# Side-chain replacements in a nanobody against ribosomal protein uL29

The target is the archaeal large ribosomal subunit protein uL29: MAALKTADIRNMSVEERNQKLKELRDELMHERGVSAMGGAPSSPGAIRALRLNIARILTVQKEEEEI

The starting binder is a nanobody (VHH): DVQLVESGGGLVQAGGSLRVSCAASGRTALLFAMGWFRQAPGKEREFVAAINLWSSTTYYADSVKGRFTISRDSAKNTVYLQMNSLKPEDTAVYYCAAGNGDPEEFISNPDAVNYWGQGTQVTVSS

Predicted starting complex, target first:
Amino acid sequence: MAALKTADIRNMSVEERNQKLKELRDELMHERGVSAMGGAPSSPGAIRALRLNIARILTVQKEEEEI
Amino acid sequence: DVQLVESGGGLVQAGGSLRVSCAASGRTALLFAMGWFRQAPGKEREFVAAINLWSSTTYYADSVKGRFTISRDSAKNTVYLQMNSLKPEDTAVYYCAAGNGDPEEFISNPDAVNYWGQGTQVTVSS
């Protein structure tokens, strides 16, 4: 998963940021569940990439005072 | 884990227009890129167009600039390729492509594609 650019996140609406955050969190929960059962990730570094991109969205949400 | 389903191919006269679409389903949260490649008989698969699923930034092969437009449905992981001013040389199987990386990489590297569709035939008659 590629890195989300901060500029792209800032151009989203409040609703889009929340929807993307939900999607990434749901996928992270899935990837962690697969890993806990000894399964292979969807791609190399998927958990780390998901965590980083979630953090970037949360940072923008905080800057915009949505959270 | 990701499935790509193309639709909209067919037969059209030169100078005509056709719109193809590709719907992505399954575990799509990791997708950053969707796009189109095409393969004519006896030729290698070549890049046509790509779109960034986050920014909507678009990329086109030189051979289709000004004639083809890639777009996406903002609410779904569906992309469209509007093909105008079609030429016989546009005849090919058109493959939907999707990936977890930057769509700009599709331009020079088909191996950057993580998922392929089955392809849809577009035939342009003279």

The site combines the target's N-terminal loop, Met1 to Lys5, with helical residues such as Asp8, Lys20, Glu27 and Leu50, and loop residues Met12 and Ser42. Numbering is sequential along each chain and follows no antibody scheme.

All structures and outcomes here come from computation, not measurement. Each mutant is made from and compared with the parent, the best design so far. Replacements are always in the binder.

## N100I

Asn100, in CDR3, makes a backbone-to-backbone hydrogen bond with the target's Ala2. For the N100I mutant, predicted affinity declines. No reliable pose emerges. The bond needs no particular side chain, but β-branched isoleucine may disfavor the backbone shape that presents it.

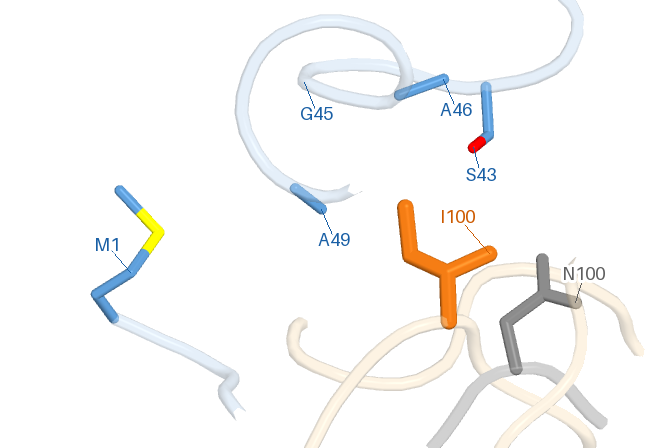
N100I near target Met1, Ser43 and Ala46, with the old side chain gray, the new one orange and target residues blue. Each close-up shows one of several predicted models, with close polar atoms joined by dashes; the text goes by what most predictions agree on, which may be fewer bonds.

## R27K

Arg27, in CDR1, forms salt bridges with target Glu27 and Glu31, and both hydrogen-bonds to and rests against His30. The R27K mutant underperforms the parent in modelled binding, and its placement is uncertain. Lysine keeps the charge, so arginine's advantage probably lies in its flat guanidinium group, which can engage several partners at once.

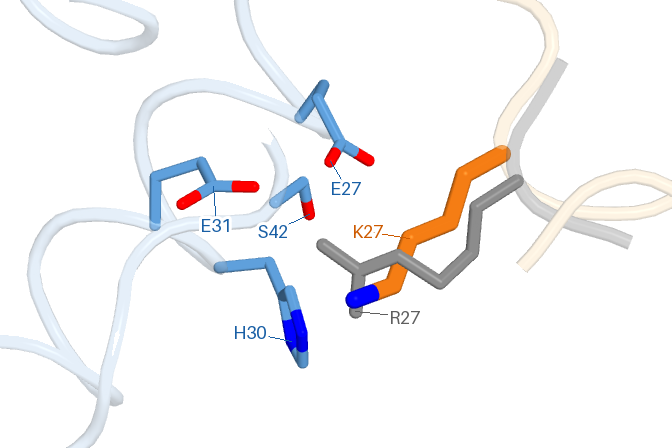
R27K beside target Glu27, His30 and Glu31.

## D102N

Asp102, in CDR3, only grazes the target's Ala2. With D102N, engagement is predicted to be enhanced, and this mutant becomes the parent. Asn102 is just as peripheral, so contacts do not explain the gain. Shedding a negative charge may help.

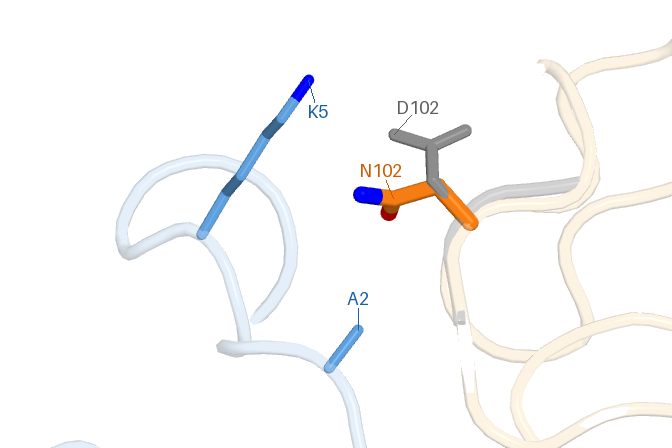
D102N near target Ala2 and Lys5.

## W54Y + N100R

Trp54, in CDR2, lies against target Met1, Leu4, Met12, Lys20 and Leu24, while Asn100 bonds to the Ala2 backbone. The pair appears to improve computed binding, and both replacements are carried forward.

Tyr54 covers the same patch apart from Leu24, Arg100 keeps the backbone bond, and binder Ser55 eases away from target Asp8. A smaller ring evidently fits, but neither replacement can be credited separately.

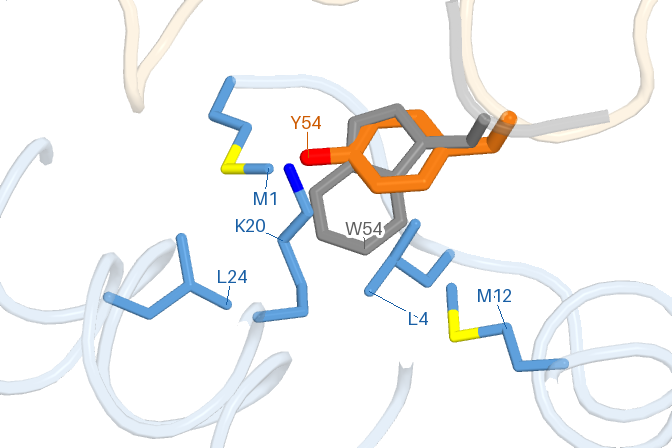
W54Y among target Met1, Leu4, Met12, Lys20 and Leu24.

## L30M + S55G

Leu30, in CDR1, nestles against target Met1, Glu27 and Leu50. Ser55, in CDR2, brushes Asp8. For this mutant, predicted affinity falls relative to the parent.

Met30 keeps Met1 and Leu50 but not Glu27, and Gly55 makes no lasting contact. Binder Asn52 gains a hydrogen bond to Asp8, while Phe32 loses target Ala3 and Tyr54 loses Met1. Glycine may loosen CDR2, though this mutant alone cannot separate the replacements.

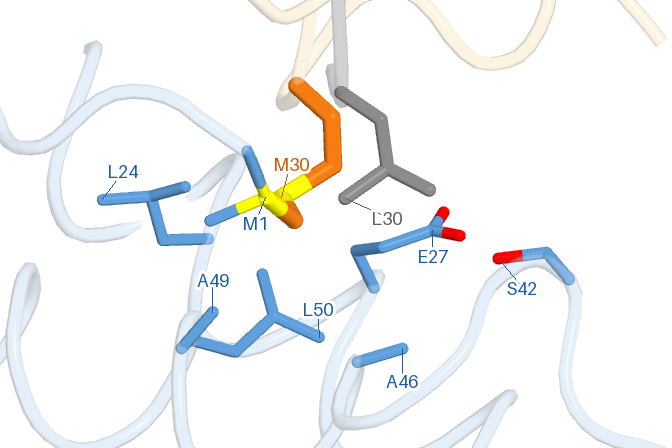
L30M near target Met1, Glu27 and Leu50.

## Y54F

Tyr54 sits against target Met1, Leu4, Met12 and Lys20. The modelled effect of Y54F on binding is unfavorable. Without the hydroxyl, the ring no longer touches Met12, suggesting a less complete fit in this parent.

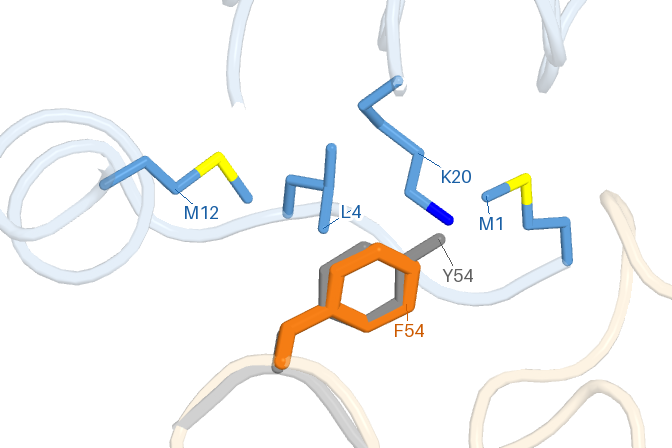
Y54F among target Met1, Leu4, Met12 and Lys20.

## R27S + S55T

In this parent, Arg27 engages target Glu27, His30 and Glu31 and also hydrogen-bonds to Ser42, while Ser55 lightly touches Asp8. For the double mutant, predicted affinity declines steeply, and no dependable pose is found. Serine lacks arginine's charge and reach, a plausible cause, although Thr55 may contribute.

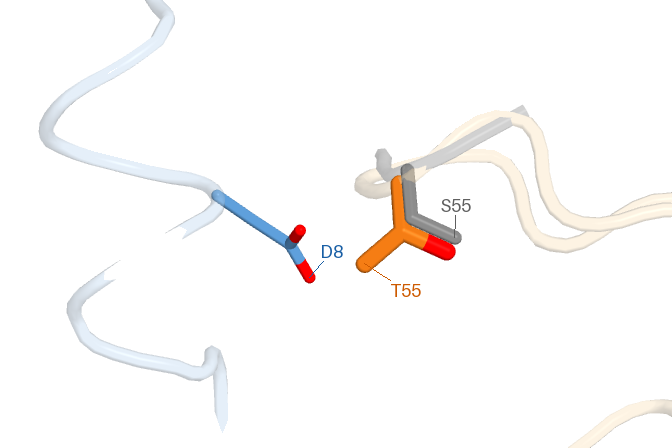
S55T near target Asp8, with the mutant laid onto the parent's pose.

## Y54D + R100M

Tyr54 covers the target's Met1, Leu4, Met12 and Lys20, and Arg100 holds the backbone bond to Ala2. This mutant's computed binding badly underperforms the parent's, with no trustworthy placement. Aspartate would put a short, charged group on a largely nonpolar patch, close to the target's acidic Asp8. The share due to Met100 is unknown.

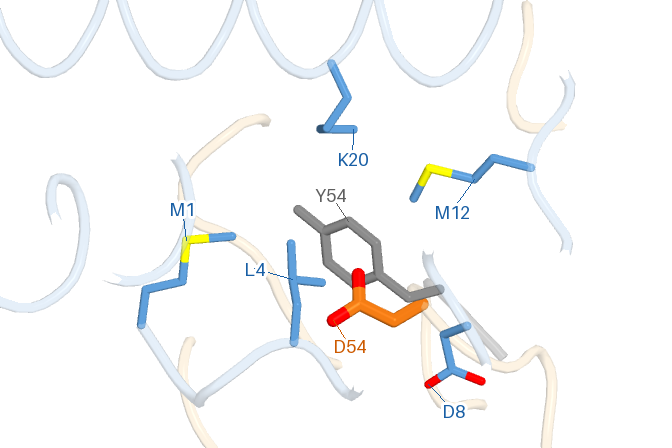
Y54D near target Leu4, Asp8, Met12 and Lys20, with the mutant laid onto the parent's pose.

## G101Y

Gly101, in CDR3, makes only glancing contact with target Ala2. If the binder takes on G101Y, its engagement is expected to be severely impaired. The complex cannot be modelled with confidence. A large ring may crowd the target's N-terminus, or the loop may need backbone angles that glycine adopts most easily.

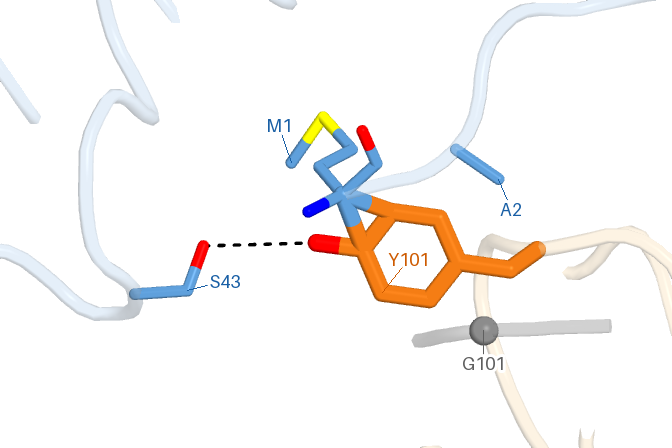
G101Y near target Met1, Ala2 and Ser43.

## R27G

Arg27 ties together the target's Glu27, His30, Glu31 and Ser42. R27G appears to impair modelled binding greatly, leaving no convincing pose. Glycine removes the side chain behind this polar network. Together with the lysine and serine mutants, this suggests that both charge and shape matter here.

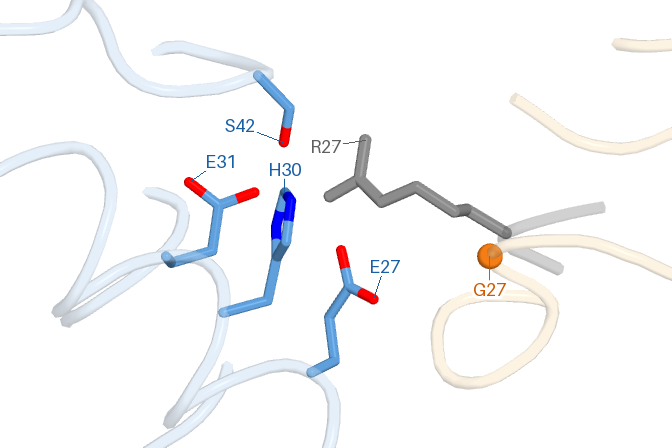
R27G beside target Glu27, His30, Glu31 and Ser42.

## L30M

Leu30 contacts target Met1, Glu27 and Leu50. With L30M alone, predicted affinity rises sharply, and this mutant becomes the parent.

Met30 keeps the same partners, and binder Tyr54 gains a hydrogen bond to target Lys20. Unbranched, flexible methionine may let the loops settle more closely. L30M + S55G came from the same parent, so its decline now points to Gly55.

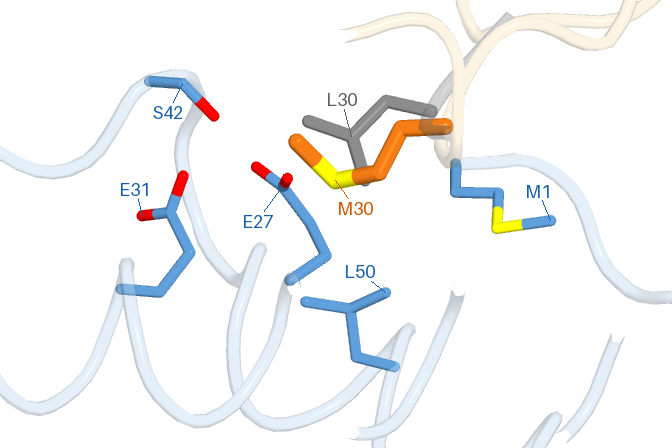
L30M near target Met1, Glu27 and Leu50.

## Y54V

Tyr54 now hydrogen-bonds to target Lys20, besides lying against it and Met1, Leu4 and Met12. The predicted effect of Y54V is strongly unfavorable. Val54 touches only Leu4 and Asp8, and binder Arg100 loses a hydrogen bond to the backbone of target Ser42. Valine is hydrophobic but probably too short to span the patch.

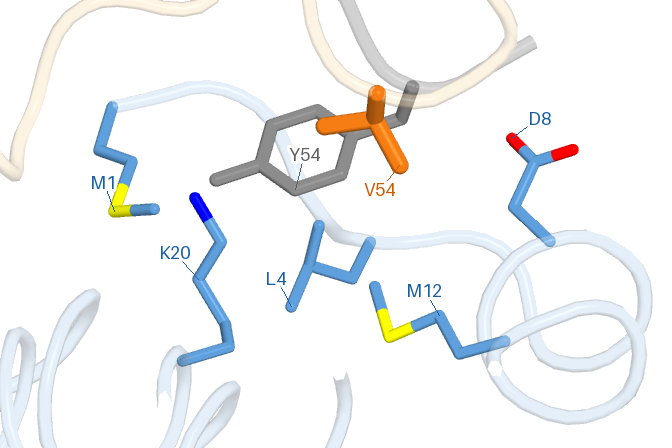
Y54V near target Met1, Leu4, Asp8, Met12 and Lys20.

## N102L

Asn102 skims the target's Ala2. For the N102L mutant, predicted affinity holds about steady, and the parent keeps asparagine. Leu102 presses more closely on Ala2 to no clear benefit. This edge position seems to accept either neutral side chain.

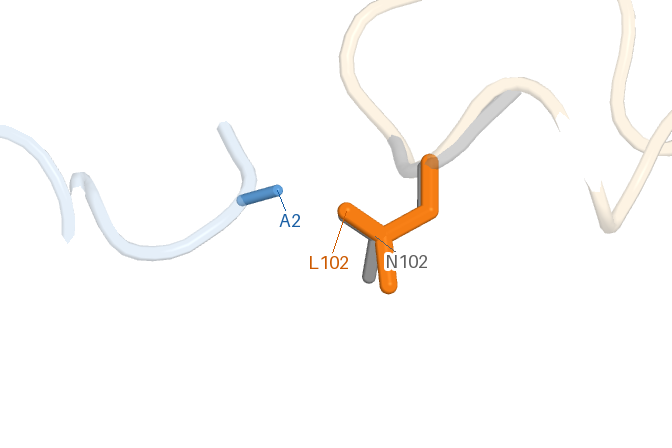
N102L beside target Ala2.

## Y54F with Met30 present

Tyr54 has its ring on target Met1, Leu4, Met12 and Lys20, and a hydrogen bond to Lys20. The Y54F mutant underperforms the parent in computed binding. Phe54 retains the packing but loses that bond, and Arg100's bond to target Ser42 also disappears. The hydroxyl seems useful in this setting.

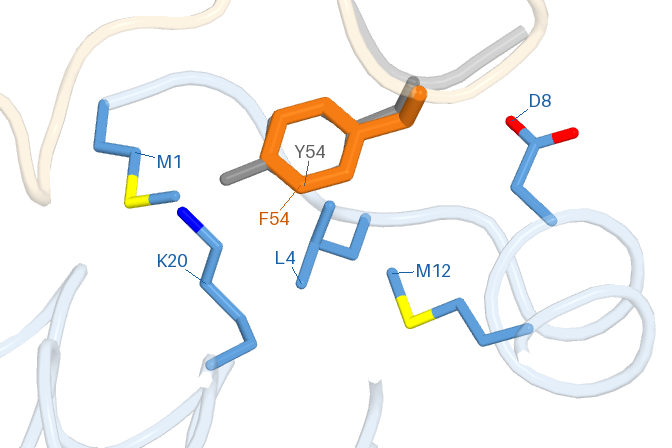
Y54F near target Met1, Leu4, Met12 and Lys20.

## F32Y + S55D

Phe32, in CDR1, lies along target Met1, Ala2, Ala3 and Leu4, while Ser55 is at the fringe of Asp8. With both replacements, engagement is predicted to be heavily impaired, and no credible pose results. Tyr32 could push a hydroxyl into a snug nonpolar contact, and Asp55 could repel Asp8. Either or both may be responsible.

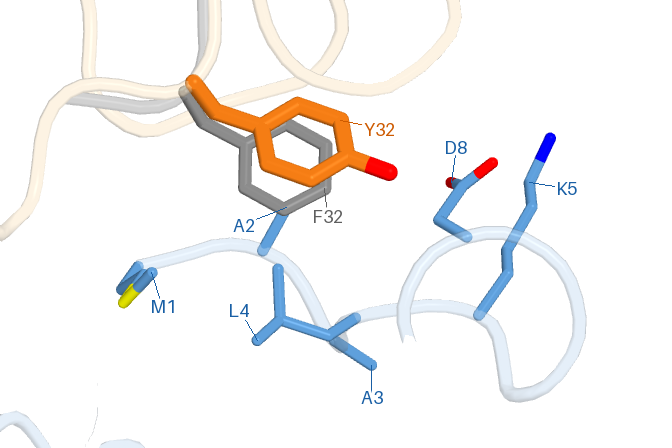
F32Y beside the target's Met1 to Lys5 and Asp8.

## F32I + Y54F

Phe32 rests on target Met1 through Leu4. Tyr54 covers Met1, Leu4, Met12 and Lys20, hydrogen-bonding to the last. The pair appears to improve modelled binding, and both replacements are kept.

Ile32 gives up Ala3, and Phe54 keeps its packing without the hydrogen bond. Arg100 loses its bond to target Ser42, but binder Asn52 and Ser55 both gain hydrogen bonds to Asp8, with Ser55 also packing against it. Y54F alone lowered this parent's predicted affinity, so Ile32 makes the difference, at least alongside Phe54. The smaller side chain may let CDR2 approach Asp8. F32I alone is untested.

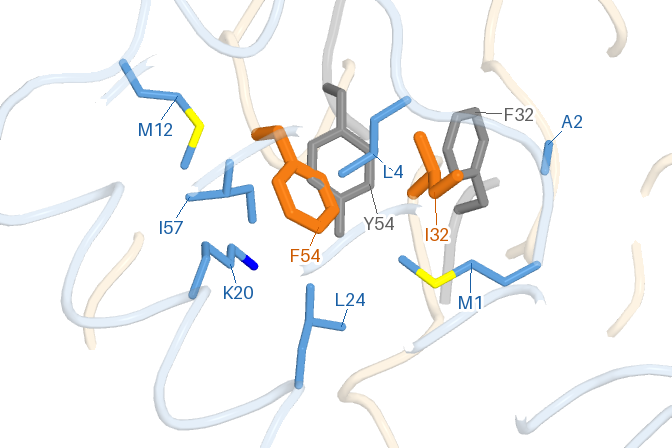
F32I + Y54F near target Met1, Ala2, Leu4, Met12 and Lys20.

## The resulting design

The best design overall carries L30M + F32I + W54F + N100R + D102N: DVQLVESGGGLVQAGGSLRVSCAASGRTAMLIAMGWFRQAPGKEREFVAAINLFSSTTYYADSVKGRFTISRDSAKNTVYLQMNSLKPEDTAVYYCAAGRGNPEEFISNPDAVNYWGQGTQVTVSS

Its predicted binding is far better than the starting nanobody's, and its interface is modelled with confidence.

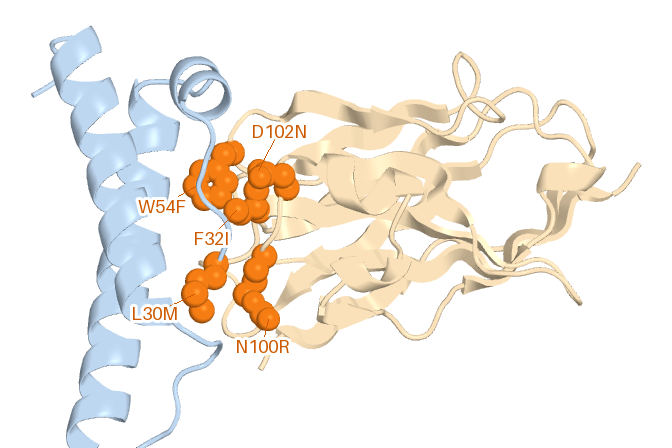
The final complex, with the target pale blue, the binder pale orange and side chains that differ from the start as orange spheres.

## What this target wants from a binder

The predictions favor a nonpolar grip around the target's N-terminus. Binder Met30 meets target Met1, Ala46 and Leu50, while Ile32 meets Met1, Ala2 and Leu4. Position 54 does best with an aromatic ring across Met1, Leu4, Met12 and Lys20. Tyrosine is preferred to phenylalanine there when Phe32 is present, while phenylalanine serves well with Ile32.

Polar contacts surround this core. Binder Arg27 engages target Glu27 and His30, with Ala29 packed against Glu23 and Glu27. Binder Asn52 and Ser55 bond to Asp8, the backbone of Arg100 pairs with Ala2, and Glu104 forms a salt bridge with Lys5. Position 101 is best left as glycine, and 102 favors a neutral side chain.

The predictions argue against replacing Arg27, even with lysine, and against valine at 54, glycine at 55, isoleucine at 100 and tyrosine at 101. Aspartate at 54 or 55 and tyrosine at 32 are also suspect, though each appears only in a double mutant.